Designing a minibinder for a bacterial zinc-dependent peptidase

The site on this bacterial zinc-dependent peptidase mixes greasy side chains, charged groups and stretches of open backbone, much of it on loops. A binder has to cover the nonpolar parts while giving partners to the polar groups it takes away from water. All structures and changes in binding described here are computed, and none has been confirmed by measurement.

Target sequence: MRPQEPPSKLHIVSLGDTPEDAEERACSAVQSCFGMNCEILSPEPSPEFALDVSRDQYNSLEILDWLENRFPKPDQWILGITNVDLAIPVLTFVFGEARLGGPSAVISTFRLHEEFYGRSADTLVLLSRIEKEAIHEVGHMMGLTHCLDRNCVMYPSNSLSQTDVKSTKLCPECRSNLYS

Starting binder, 69 residues: MSKLDELKEINKQAVEQGFPTTISGNIKEVKKQLKILEDIQRKRPGRFFNVDYMADFLREVIKELEELQ

Computed backbone of the complex, before any changes:
């Protein structure tokens, strides 16, 4: 049963070594966008239980199952942040994964670094991308689907350039859908 | 934009971004990929946004490919 209201608290937890300030930037972004209270939990190890050795990638669905079993409070949502590369069957990678309607989501910083693309490190750009991905996946937990407005944070993040163009804000239509 | 046009854009981006290069214009392969996602939906409790989204997307791609044949 999908809750009629969002839970009062979102827990944020790192899985593995994540960038400095990633948790606090995700927390502040989600609070600003959705008004949720966020609590940062003690970090967990890299999610080796989800490793697909043949792809050198981690199954995001297994990570969500693990988060839900590790933190089994269905009225408190959880957002994982990991530094490993995520995928599911059929897709070559994903930036994040979420249960539509909650209670869990995960984002990966692996492909958000400028270094992944052969460019010089840029902490401000990295943190901006983390904010957008966090809001996007929490938006899915809130029941939002993809938006056609290129400036809406719920616009699909199929590429890094799409992530960089969109804002950290919901368009009016998506915001109204939070309370329907 | 048609779902086949979206597939072409996704495949173009996949060379640059690693998004699914295995989604093709071959209806047999698309049906195989859809079956994998539907097996996940059937066997694992709860909903995963990317699984649901891509399964719906592939259903529309199949529909468009069948109209071309």
């Amino acid at each position: 049963m999908r809750p009629q209201e969002p839970p009062s608290k979102l827990h944020i937890v790192s899985l593995g070594d994540t960038p400095e300030d990633a948790e606090e930037r995700a927390c502040s972004a989600v609070q600003s966008c959705f008004g949720m209270n966020c609590e940062i939990l003690s970090p967990e190890p890299s999610p080796e239980f989800a490793l697909d050795v043949s792809r050198d990638q981690y199954n995001s669905l297994e990570i969500l199952d693990w988060l839900e079993n590790r933190f089994p409070k269905p009225d408190q949502w959880i957002l994982g942040i990991t530094n490993v590369d995520l995928a599911i069957p059929v897709l070559t990678f994903v930036f994040g994964e979420a249960r539509l309607g909650g209670p869990s989501a995960v984002i990966s910083t692996f492909r958000l670094h400028e270094e992944f693309y052969g460019r010089s490190a840029d902490t401000l750009v990295l943190l901006s991308r983390i904010e957008k991905e966090a809001i996007h996946e929490v938006g899915h937990m809130m029941g939002l689907t993809h938006c056609l407005d290129r400036n809406c944070v719920m616009y699909p993040s199929n590429s890094l350039s799409q992530t960089d163009v969109k804002s950290t804000k919901l368009c009016p239509e998506c915001r109204s859908n939070l309370y329907s | 934009m048609s779902k086949l046009d979206e597939l072409k854009e996704i495949n173009k981006q996949a060379v640059e971004q690693g998004f699914p290069t295995t989604i093709s214009g071959n209806i047999k392969e698309v049906k195989k990929q859809l079956k994998i996602l539907e097996d996940i939906q059937r066997k694992r409790p709860g909903r995963f946004f990317n699984v649901d989204y891509m399964a719906d997307f592939l259903r529309e791609v199949i529909k468009e490919l069948e109209e071309l044949q």

Edits always name binder residues. Each mutant is made from the current lead, initially the starting binder, and compared with it.

The first mutant is Q13L+R44Q. Binder Q13 only grazes the target, while R44 rests on target L61 and forms salt bridges with E62 and D65. The predicted consequence is greatly weakened binding. L13 finds no steady contact, and Q44 only brushes target D65 and R99. Losing the charge pairing is the likely cost, which a new bridge from binder R47 to target E68 does not appear to repay.

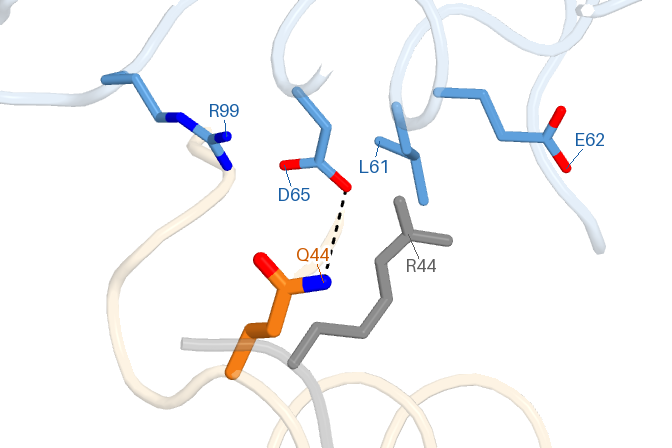
R44Q beside target L61, E62, D65 and R99, with the old side chain gray, the new one orange and target residues blue. These views use one predicted model apiece and draw its polar contacts as dashes; only those that persist from model to model count as bonds in the text.

In G18Q+R44L+Y53Q, binder G18 starts without a steady contact, R44 holds its salt bridges, and Y53 lies against target H146. Against the current lead, modelled binding is weaker. Q18 reaches target F93 and N158, and Q53 hydrogen-bonds to H146. L44 keeps the contact with target L61 but cannot pair with the acids, suggesting that nonpolar bulk is not enough there.

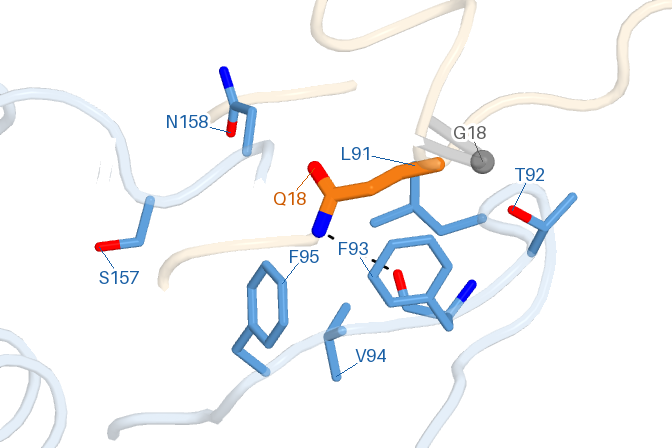
G18Q near target F93 and N158, with the old binder laid onto the new pose.

I40K+F48Y changes two hydrophobic binder residues: I40 sits on target L61 and P89, and F48 on L61, L64 and R99. The expected outcome is a large loss of binding. The mutant has no reliable placement, so its contacts cannot be read. A charge or a hydroxyl may be costly to bury around target L61.

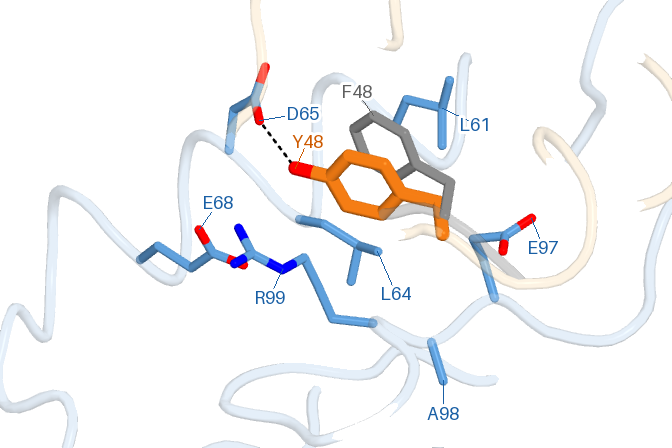
F48Y with target L61, L64 and R99.

Q17G+F49K replaces binder Q17, which touches target F93, and F49, which lies against H140, T145 and H146 and shares a backbone hydrogen bond with A98. Binding is predicted to be preserved, and the lead stays. G17 makes almost no contact. K49 keeps the backbone bond, runs along target E97, A98, L100 and H140, and pairs with E137. The salt bridge may make up for the missing ring.

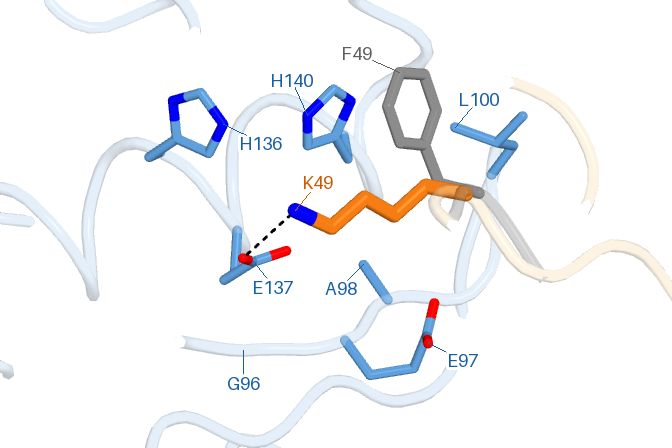
F49K among target A98, L100, E137 and H140.

In F19L+I40W+L58W, binder F19 and L58 merely skim target T92 and V90, respectively, while I40 covers L61 and P89. The mutant is modelled as much weaker than the current lead. Neither L19 nor W58 holds a contact, and W40 keeps target L61 but loses P89. Tryptophan may fit that space poorly, though the other edits could also disturb the binder's fold.

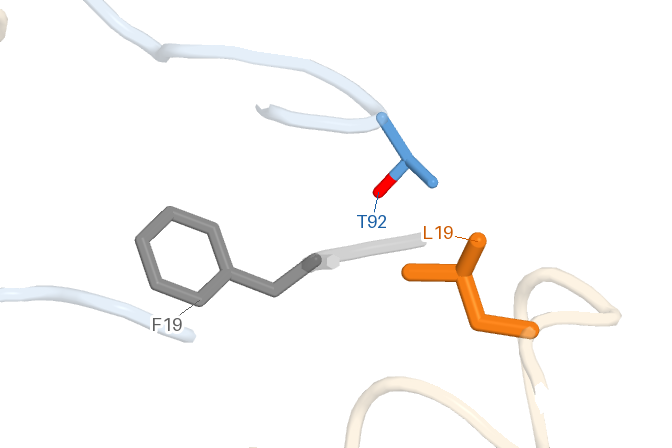
F19L near target T92, with the old binder laid onto the new pose.

R44W+N50Q alters the salt-bridging arginine and binder N50, which hydrogen-bonds to target E97 and the backbone of G96. The computed outcome is a large loss of binding, with no dependable pose. Tryptophan cannot supply the charge, and glutamine's extra carbon may push the amide past its partners, but the two effects cannot be separated.

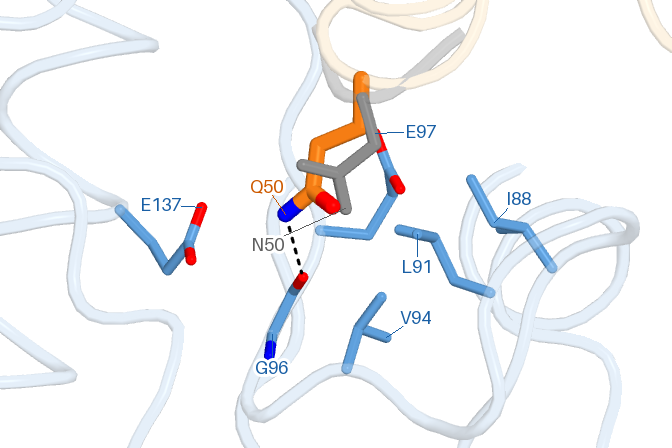
N50Q beside target G96 and E97.

T21P+I40R+V51I edits binder T21, which lightly touches target T92, along with I40 on L61 and P89 and V51 on L61. The predicted consequence is sharply weakened binding. No trustworthy pose emerges. As with lysine, a charge at position 40 plausibly clashes with the nonpolar patch, although the proline or the bulkier I51 may contribute.

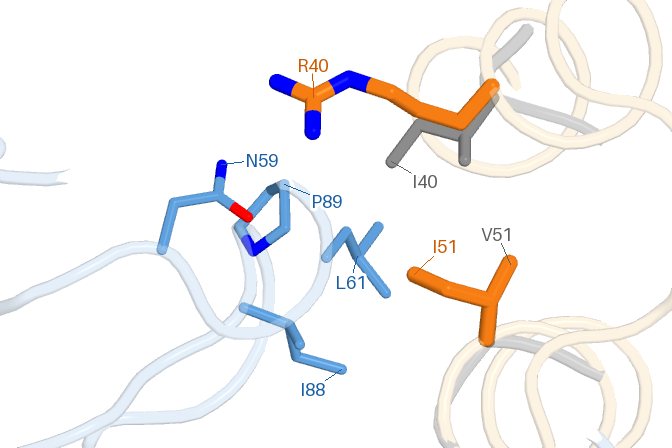
V51I and I40R around target L61 and P89.

In Q13T+L37I+R47D, binder L37 starts on target V90, Q13 just reaches N158, S159 and Q162, and R47 skirts A98 through L100. Compared with the current lead, expected binding is weaker. T13 meets target S159, I37 stays on V90, and D47 makes a backbone hydrogen bond with L100. However, binder I40 leaves target L61, Q17 leaves F93, and P45 loses its bond to R99, which may outweigh the additions.

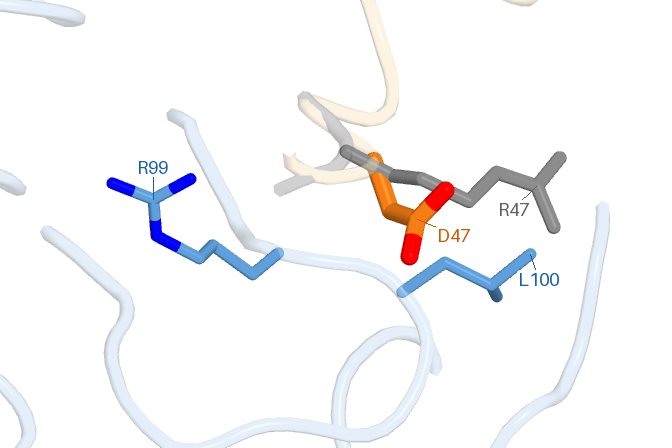
R47D next to target R99 and L100.

R44E+F48S+N50R reverses the charge facing target E62 and D65, removes the ring on L61, L64 and R99, and replaces the amide bonded to G96 and E97. The modelled outcome is a loss of binding. The binder shifts, and R50 forms a salt bridge with target E97 while still bonding to G96. But E44 lies near the like-charged target D65, and S48 retains only L61, so repulsion and thinner packing are likely causes.

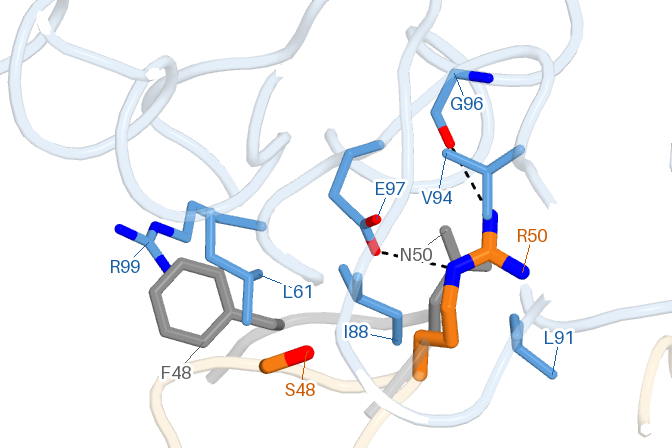
N50R and F48S with target L61, G96, E97 and R99.

K12F+Q13L+F57L changes binder K12 and F57, neither in steady contact, and Q13, at the fringe of target N158, S159 and Q162. Binding is predicted to strengthen, and this mutant becomes the current lead. In a shifted pose, F12 lies on target V90, and L13 covers V90, L91 and T92. Backbone hydrogen bonds now join binder L13 to target V90 and binder N11 to target T92, while L57 stays off the interface. This newly paired backbone probably explains the gain. Q13L made no such contact alongside R44Q, so it cannot take the credit alone.

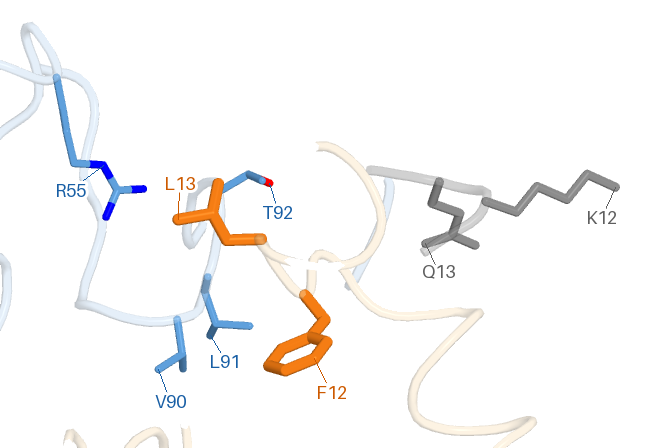
Q13L and K12F by target V90, L91 and T92, with the old binder laid onto the new pose.

In the new lead, binder E16 rests on target T92, and M54 on V90 and L91. E16Q+M54R is computed to be weaker. Q16 loses its contact, R54 keeps only target L91, and binder I36 comes off target P89. Flexible, nonpolar methionine probably suits this greasy loop better than arginine does.

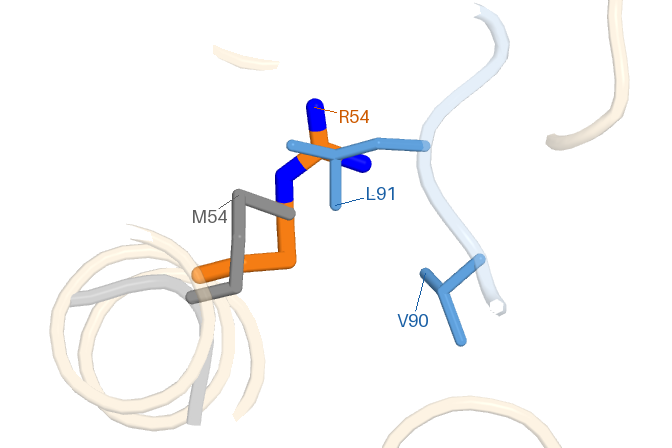
M54R beside target V90 and L91.

L13E+E16Y+I36M edits binder L13 on target V90 through T92, E16 on T92, and I36 on P89 and V90. The expected outcome is no real change in binding, and the lead stays. E13 gives up target L91 but keeps the backbone bond to V90, Y16 still meets T92, and M36 retains V90. A backbone bond does not require a particular side chain, which may explain the tolerance.

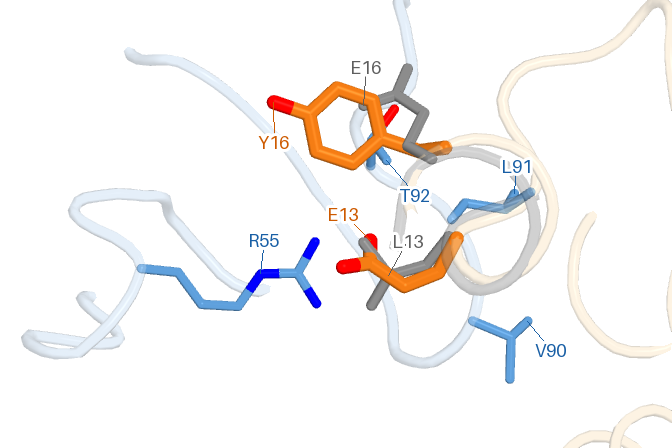
L13E and E16Y along target V90, L91 and T92.

In E9N+G46W+N50H, binder E9 has no steady contact, G46 grazes target R99, and N50 bonds to G96 and E97. The predicted consequence is weakened binding. N9 remains unengaged, while W46 spreads over target E68, R99 and P103. H50 keeps bonds to target E97 but not to G96, and binder P45 loses its bond to R99. Asparagine may fit best at position 50, and replacing glycine may strain the binder's loop.

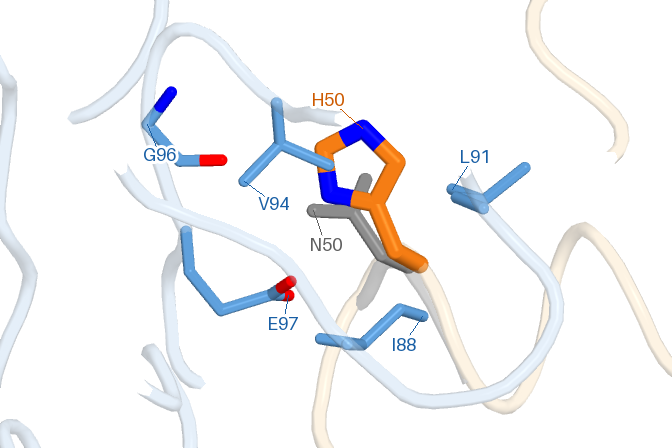
N50H with target L91, V94, G96 and E97.

L13Y+D52E replaces binder L13, lying on target V90 through T92, and D52, which has no steady contact. Against the current lead, modelled binding is stronger, and the mutant becomes the new lead. Y13 keeps the backbone bond to target V90, lies on L91 and T92, and extends to R55. A few contacts lapse elsewhere, including binder I10 with target N158. Since E52 stays off the interface, the ring's longer reach is the likelier cause, though it is not tested alone.

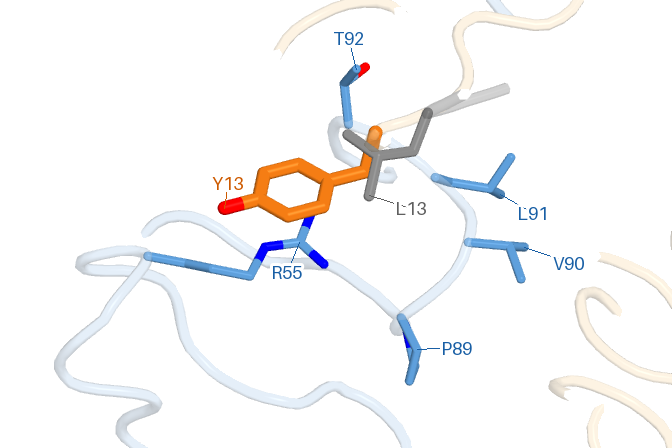
L13Y with target R55, V90, L91 and T92.

F48M+F49L removes the binder rings that face target L61, L64 and R99 and target H140, T145 and H146, respectively. The computed outcome is no real change in binding, so the lead is kept. M48 touches only target L61, while L49 meets L100, H140 and H146 and keeps the backbone bond to A98. Nonpolar replacements seem adequate here, even though binder R44 loses its bridge to target E62.

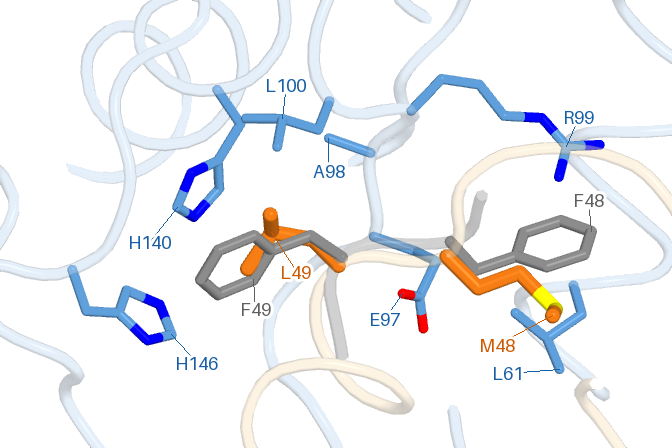
F49L and F48M with target L61, A98, L100, H140 and H146.

The best design overall carries K12F+Q13Y+D52E+F57L. It is predicted to bind far more strongly than the start, with a confidently modelled interface.

Final binder: MSKLDELKEINFYAVEQGFPTTISGNIKEVKKQLKILEDIQRKRPGRFFNVEYMADLLREVIKELEELQ

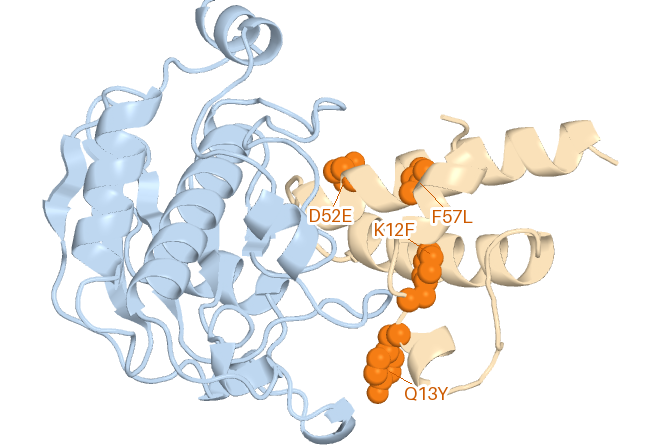
The final complex, with the target pale blue, the binder pale orange and side chains that differ from the start as orange spheres.

The predictions favor a binder that pairs with the target's backbone: binder position 11 with T92, 13 with V90, 49 with A98 and 50 with G96. Tyrosine at 13 appears in the best design, and compact asparagine is favored at 50. Position 49 is more forgiving, accepting phenylalanine, leucine or lysine. Around target L61, P89, V90 and L91, the models favor nonpolar side chains at binder 36, 37, 40, 48, 51 and 54, with arginine at 44 facing target E62 and D65.

They disfavor removing that arginine, placing a positive charge at 40 or 54, putting tryptophan at 40, and enlarging N50. Because every mutant combines edits, each of these preferences is an inference from the pattern of results.